Side-chain preferences of a nanobody against the AKAP13 PH domain

A methionine on one strand of the PH domain of human A-kinase anchor protein 13 (AKAP13) lies beside a phenylalanine and an isoleucine, forming a hydrophobic patch bordered by loops and charged side chains. This surface is the target of a 124-residue nanobody. All structures and outcomes described here come from computational models of the complex and their evaluation, not from measurement.

The target sequence is: KLVRDGSVFLKNAAGRLKEVQAVLLTDILVFLQEKDQKYIFASLDQKSTVISLKKLIVREVAHEEKGLFLISMGMTDPEMVEVHASSKEERNSWIQIIQDTIN

The starting nanobody is: QVQLVESGGGMVQPGGSLRLSCAASGFTLLDALMSWVRRAPGKGPEWVSTIIVIDGIESYADSVKGRFTISRDNAKNTLYLQMNSLKPEDTALYYCTAQARPRTPYFSPVRKYWGQGTQVTVSS

Backbone model:
């Protein structure tokens, strides 16, 4: 079930931001990008970005008011994804709804 | 520059204990997600344990649950792995890893860093 969608930015290891569509469902968070007039799963550092909400932890990025971290604490080596919103208020809103969906 | 330096490895008999240390520099532990990963002879890397430093939230591979404990000392920028009830299957080169932002330059992106490893050998 769809909970929320909206435009955000993924920050890669080189520090570059890529605009993507975040789609929050009841059990996963996915990021989509437009390619050839179709949406495909966005990639970040050559890996696709489909994130389970199971054992997901969401945190603010220190000293970057528009940034949040998604930390996947699954049964394999955990991964950290950096996401930026367009404003501090939107970042806070994303953190709140992701956390509410996890709970 | 980020550095991770492991220590505390050695030889131990089955059932014994060791405590590994990872001295970290170039980033603060508070923003870090830190892990232990091991590589046994002839095998690929195996994730062992992770801690989210600011929260103290820990996670462990099934193979080590109940025997290993991850912890940190934020004042010393040091990560620890307490290994109890060691088995021959735990023999491996143990690496400290960090997903963290370097302290300089400011606003660096998150990157993953590896230490050089410390050897743990469990045998009779």
């Amino acid at each position: 079930k769809l909970v929320r969608d909206g435009s955000v930015f993924l920050k890669n290891a080189a520090g570059r931001l890529k605009e993507v569509q975040a789609v929050l469902l009841t059990d996963i968070l996915v990021f989509l990008q437009e390619k050839d007039q179709k949406y495909i799963f966005a990639s970040l550092d050559q890996k696709s970005t489909v994130i389970s909400l199971k054992k997901l932890i969401v945190r603010e990025v220190a000293h970057e008011e528009k940034g949040l971290f998604l930390i996947s604490m699954g049964m394999t080596d955990p991964e950290m994804v950096e996401v930026h919103a367009s404003s501090k208020e939107e970042r806070n809103s994303w953190i709140q709804i992701i956390q509410d969906t996890i709970n | 520059q980020v550095q991770l330096v492991e220590s505390g490895g050695g030889m131990v008999q089955p059932g014994g204990s060791l405590r590994l240390s990872c001295a970290a520099s170039g980033f603060t532990l508070l923003d870090a997600l830190m892990s232990w990963v091991r590589r046994a002879p002839g095998k690929g890397p195996e994730w062992v344990s992770t801690i989210i430093v600011i929260d103290g939230i820990e996670s462990y591979a099934d193979s080590v649950k109940g025997r290993f404990t991850i912890s940190r000392d934020n004042a010393k920028n040091t990560l620890y792995l307490q290994m109890n009830s060691l088995k021959p299957e735990d023999t491996a080169l143990y690496y400290c890893t960090a997903q963290a932002r370097p302290r300089t330059p400011y606003f660096s992106p998150v990157r993953k860093y590896w230490g050089q490893g410390t050897q743990v050998t469990v045998s009779s």

Numbering is sequential along each chain and follows no antibody scheme. Initially, binder L33 in CDR1 and V110 in CDR3 cover the patch of target M80, F69 and I71, while framework W47 and CDR2 T50 lie against the loop around target P78. Each candidate derives from the best design so far, called the parent.

With V110L and K112I in place, the binder is predicted to underperform the parent by a wide margin. In the parent's CDR3, V110 rests on target F69 and M80, and K112 forms a salt bridge with target D77. The candidate cannot be placed reliably, so crowding by leucine and loss of the charge pair are only possible causes.

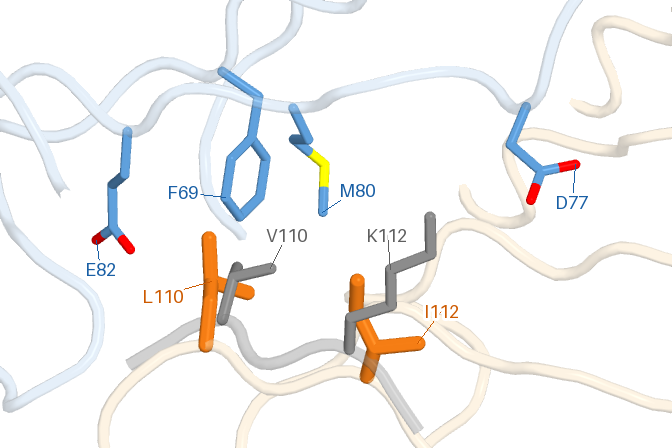
V110L and K112I near target F69, D77 and M80, with old side chains in gray, new ones in orange and target residues in blue. These views use one predicted model apiece and draw its polar contacts as dashes; some don't hold up in repeat predictions, and the text doesn't count them.

The D55E, R111K variant probably binds less strongly, according to the model. Binder D55 in CDR2 originally pairs with target R59, and R111 in CDR3 donates a hydrogen bond to the backbone of target A13. Both mutations conserve charge, suggesting that side-chain geometry matters, but no dependable structure shows how.

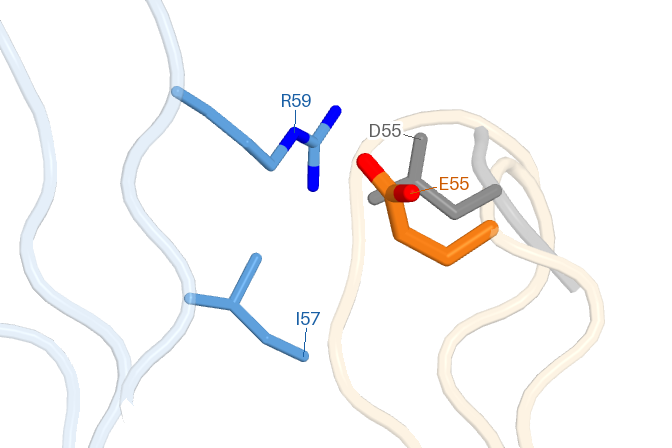
D55E beside target I57 and R59.

The F107Y, P109G variant shows improved predicted binding and becomes the parent. In CDR3, position 107 trades contact with target E64 for a backbone hydrogen bond to target K11. Where proline lay against target A13 and G15, glycine bonds to A13 backbone to backbone, and binder S108 and R111 also gain contacts there. Glycine offers flexibility and an amide hydrogen that proline lacks, which may suit this loop, although neither mutation is tested alone.

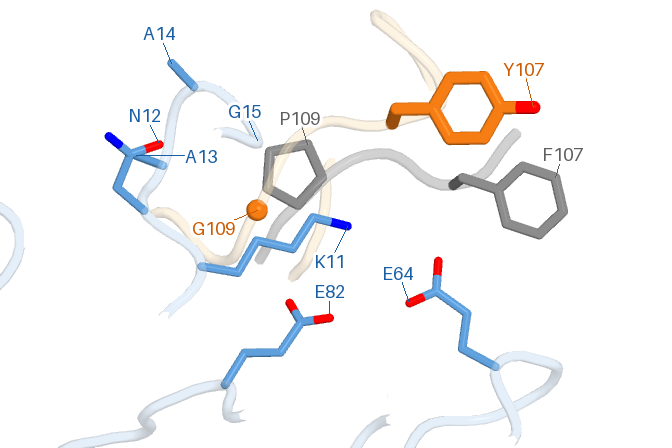
P109G and F107Y with target K11, A13, G15 and E64.

D31E likely favors complex formation in the model and is carried forward. This CDR1 residue keeps its contact with target F69 and adds a hydrogen bond to the backbone of target A62. The new bond plausibly outweighs a loss of packing between binder D55 and target R59, whose salt bridge remains.

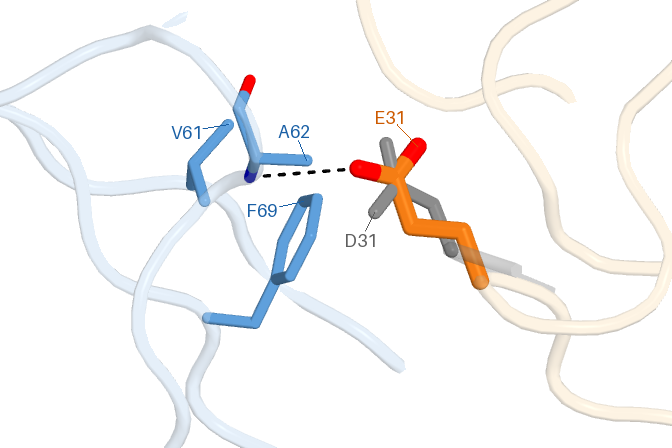
D31E beside target V61, A62 and F69.

With T50Y and R101M in place, the binder falls far below the parent in predicted binding. Tyrosine meets target M73 and P78, as threonine does. Methionine in CDR3 still touches target F69 but gives up arginine's salt bridge to target E64 and hydrogen bond to the A62 backbone. Binder E31, I52 and Y107 also lose contacts, so both lost polar anchoring and added bulk may contribute.

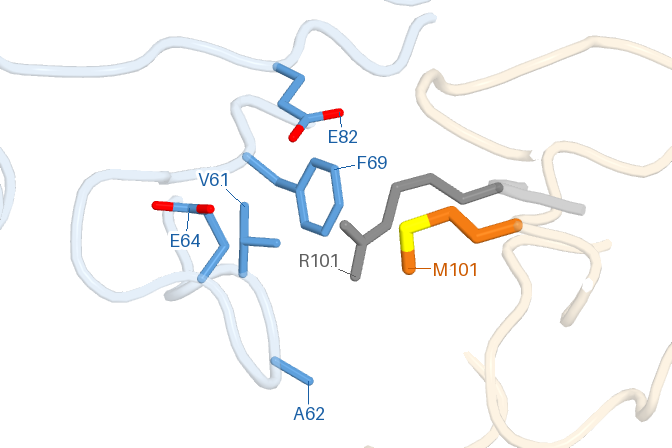
R101M among target A62, E64, F69 and E82.

The I57L, G109I variant is expected to bind much less strongly. In the parent, binder I57 in CDR2 touches the target's own I57, and G109 bonds to the backbone of target A13. A branched side chain at 109 could obstruct that close approach, but the modelled complex is too uncertain to confirm this.

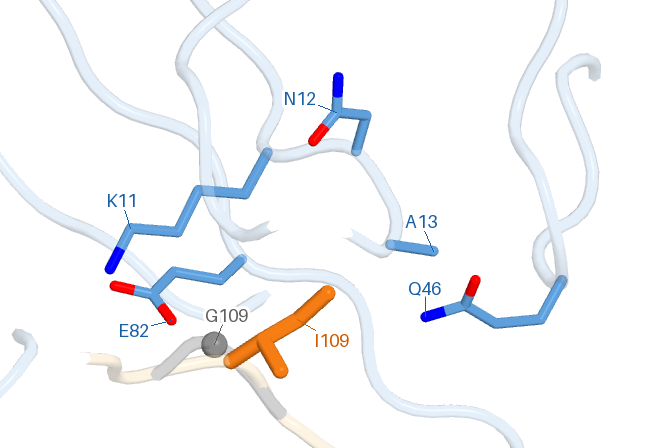
G109I near target K11, N12 and A13.

The L33Y, S108A variant shows sharply reduced computed binding. Tyrosine retains leucine's contacts with target I71 and M80 but loses P78 and E79, while alanine in CDR3 drops the hydrogen bond to target A13 and only grazes the surface. Binder E31, Q99 and R101 also lose bonds to the target backbone, suggesting a disturbance that spreads beyond the mutated sites.

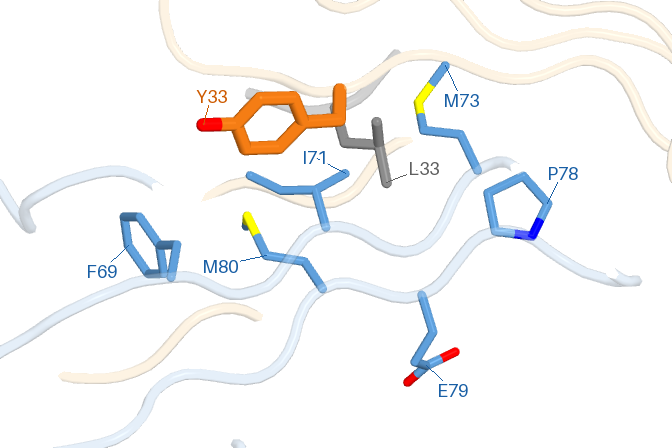
L33Y with target I71, P78, E79 and M80.

Together, E31K and D55N are predicted to strongly disfavor complex formation. They remove the glutamate that meets target A62 and F69 and the aspartate that pairs with target R59. A more positive binder surface may sit poorly near that arginine, although no trustworthy binding geometry emerges.

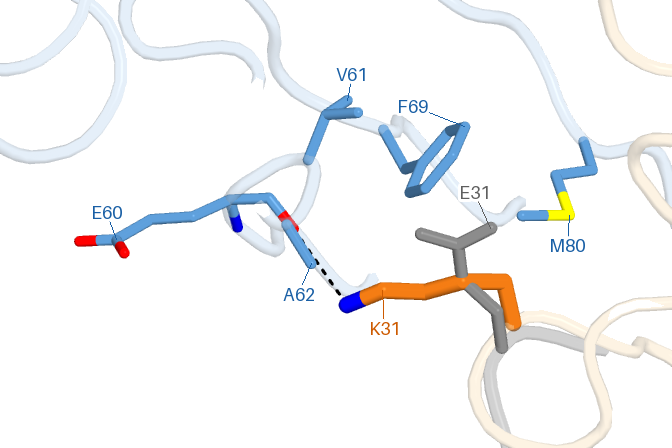
E31K near target V61, A62 and F69.

With I52F and G109D in place, the modelled binder greatly underperforms the parent. Phenylalanine in CDR2 keeps target I57, I71 and M73 and also reaches R59 and M80. Aspartate touches target K11, but glycine's bond to target A13 disappears, as do the bonds from binder E31 and R101 to target A62. The wider hydrophobic contact apparently fails to compensate.

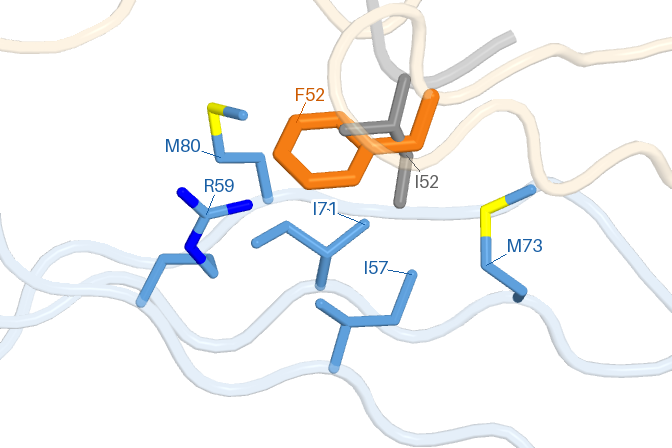
I52F among target I57, R59, I71, M73 and M80.

The T50F variant probably binds less strongly, by the model's estimate. The ring touches the same target residues as threonine, M73 and P78, while binder I52 loses its contact with M73. A large residue here may displace its neighbor, a cost that a new salt bridge from binder K112 to target E79 does not appear to repay.

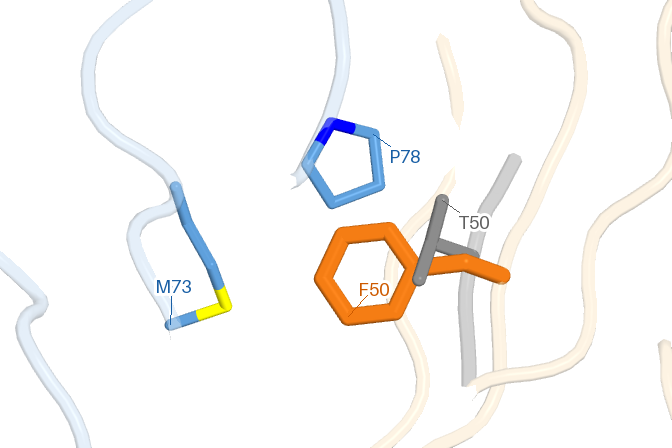
T50F against target M73 and P78.

The E31I, Y107D variant shows reduced predicted binding. Isoleucine makes no lasting contact where glutamate engaged target A62 and F69. Aspartate replaces the backbone bond to target K11 with a salt bridge, but also lies near the like-charged target E64, which may offset the attraction. Binder R101 loses its bond to target A62 as well.

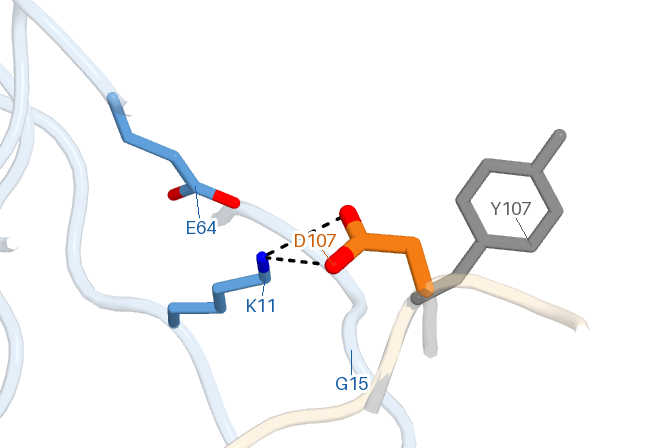
Y107D with target K11, G15 and E64.

L33R with G109W likely disfavors complex formation, and the computed penalty is large. The first puts a charge where leucine covers target I71 and M80, and the second puts a bulky ring where glycine approaches target A13. Either could be disruptive, but the candidate finds no convincing orientation from which to judge.

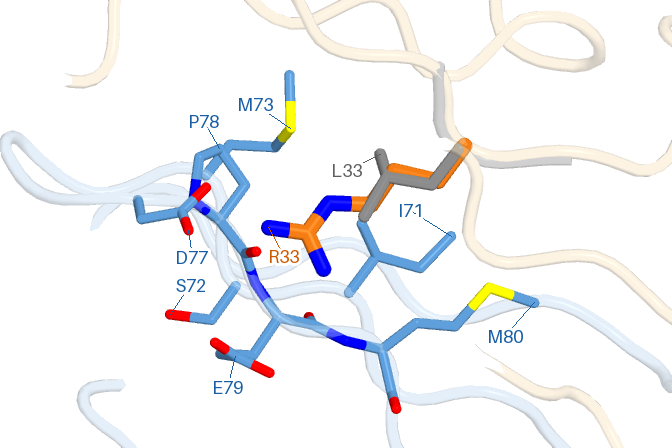
L33R, with the variant laid onto the parent's pose, near target I71, P78, E79 and M80.

With E31D and R101Y in place, the binder is predicted to trail the parent badly. Aspartate preserves the contacts with target A62 and F69 and adds a salt bridge to target R59. Tyrosine stays on target F69 and bonds to E82, but forfeits arginine's links to A62 and E64. Binder L33, I52 and I57 also lose packing. As with methionine, removing R101 is a plausible cause, though D31 has already ranked below E31.

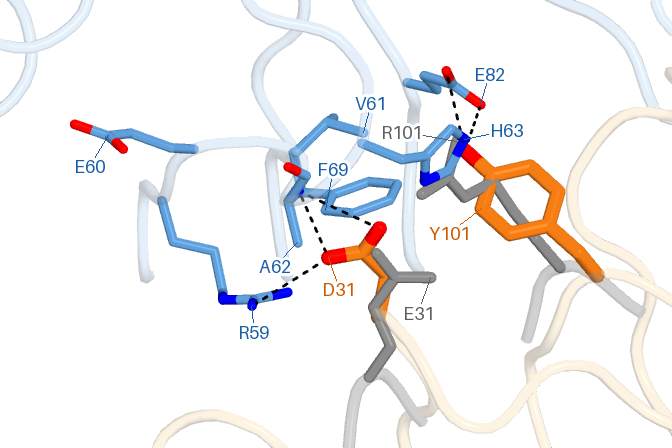
R101Y and E31D among target R59, A62, F69 and E82.

The V110F variant is expected to bind far less strongly. Phenylalanine occupies valine's place on target F69 and M80, but binder E31 and R101 lose their bonds to target A62, and R101 switches its salt bridge from target E64 to E82. The ring seems too large to fit without rearranging the polar contacts nearby.

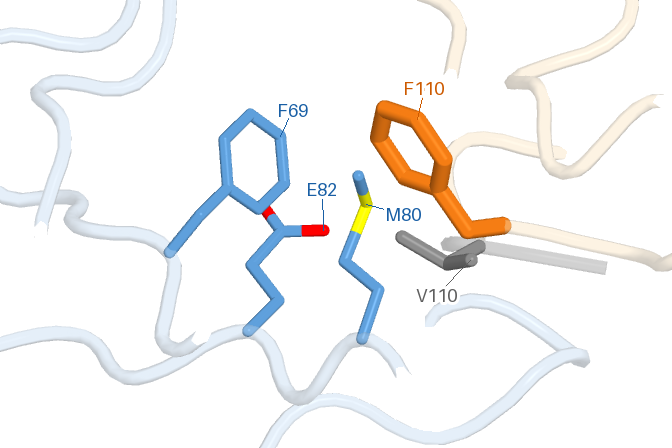
V110F against target F69, M80 and E82.

The L29F, K112R variant shows greatly improved predicted binding and becomes the parent. Position 29 in CDR1 has no persistent target contact before or after, and arginine keeps lysine's salt bridge to target D77. Binder E31 and S108 even lose their hydrogen bonds to the target, and Q99 its packing against target M80. The contacts do not explain the gain, and it cannot be assigned to either mutation.

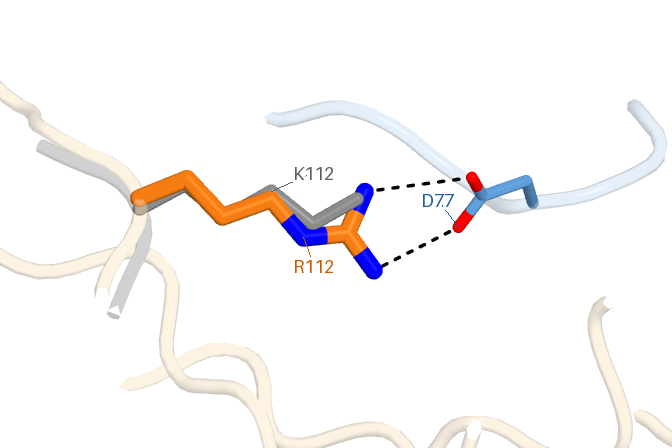
K112R beside target D77.

V110L alone likely disfavors formation of the modelled complex. Leucine extends beyond target F69 and M80 to V81 and E82, but hydrogen bonds from binder Q99, R101 and Y107 to target P78, A62 and K11, respectively, are lost. Although binder R111 regains a bond to target A13, extra bulk at 110 again appears to unsettle its surroundings.

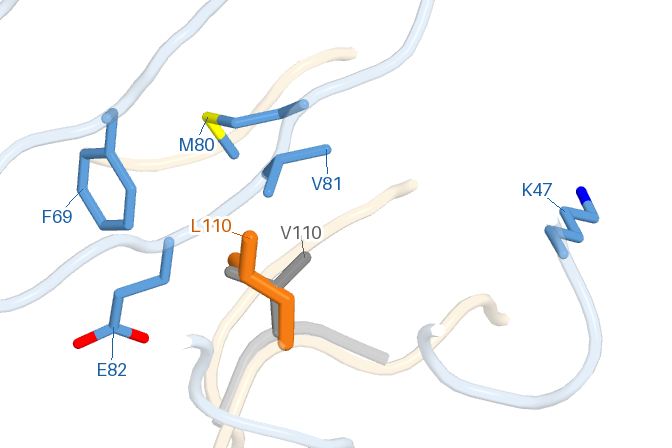
V110L with target F69, M80, V81 and E82.

With T50A and I54W in place, the binder roughly matches the parent in predicted binding, and the parent is retained. Alanine keeps target P78 but loses M73, while tryptophan, also in CDR2, lies against target R59, which isoleucine scarcely reaches. A small loss and a small gain may cancel, or both mutations may be neutral.

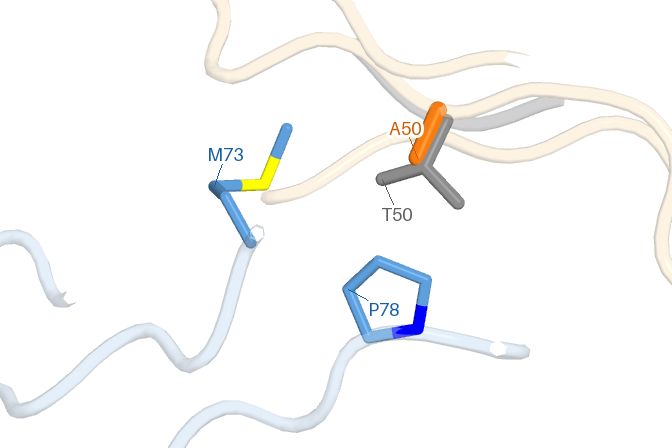
T50A beside target M73 and P78.

The T50L, R111Y variant is predicted to bind much less strongly. Leucine enlarges the residue facing target M73 and P78, and tyrosine replaces the arginine resting on target A13. Crowding at 50 would agree with the aromatic substitutions there, but without a reliable complex the change at 111 remains equally suspect.

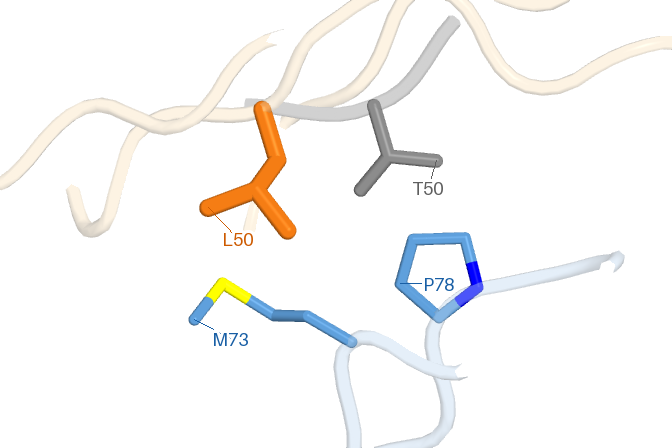
T50L near target M73 and P78.

The best design overall is the L29F, K112R candidate, which also inherits D31E, F107Y and P109G. Its predicted binding is far better than that of the start, and its interface is modelled with confidence.

Its sequence is: QVQLVESGGGMVQPGGSLRLSCAASGFTFLEALMSWVRRAPGKGPEWVSTIIVIDGIESYADSVKGRFTISRDNAKNTLYLQMNSLKPEDTALYYCTAQARPRTPYYSGVRRYWGQGTQVTVSS

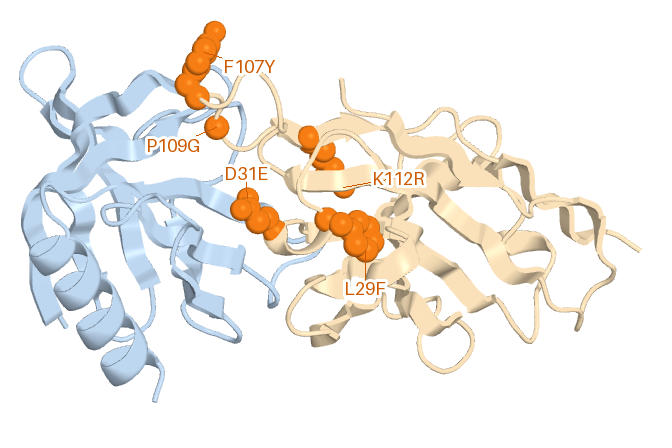
The whole final complex, with the target in pale blue, the binder in pale orange and side chains that differ from the start as orange spheres.

The predictions favor a binder that covers the hydrophobic center with moderately sized aliphatic side chains: L33 on target I71 and M80, I52 on target I57, I71 and M73, and V110 on target F69 and M80. Beside them, binder W47 and a small residue at 50 meet the loop around target P78. The clearest warnings, because they come from single mutations, are against enlarging V110 or putting phenylalanine at 50.

Around this center, the models favor polar contacts, many to the target backbone. Binder Q99 bonds to target P78 and M80, Y107 to target K11, and a glycine at 109 to target A13. Arginine at 101 engages target A62 and E64, a positive residue at 112 pairs with target D77, and glutamate is preferred at 31. The evidence for F29, Y107, G109 and R112 comes from paired mutations, so their separate contributions remain uncertain. The changes to avoid appear to be those that remove these charges, add a side chain at 109, or widen hydrophobic contact at the expense of the surrounding hydrogen bonds.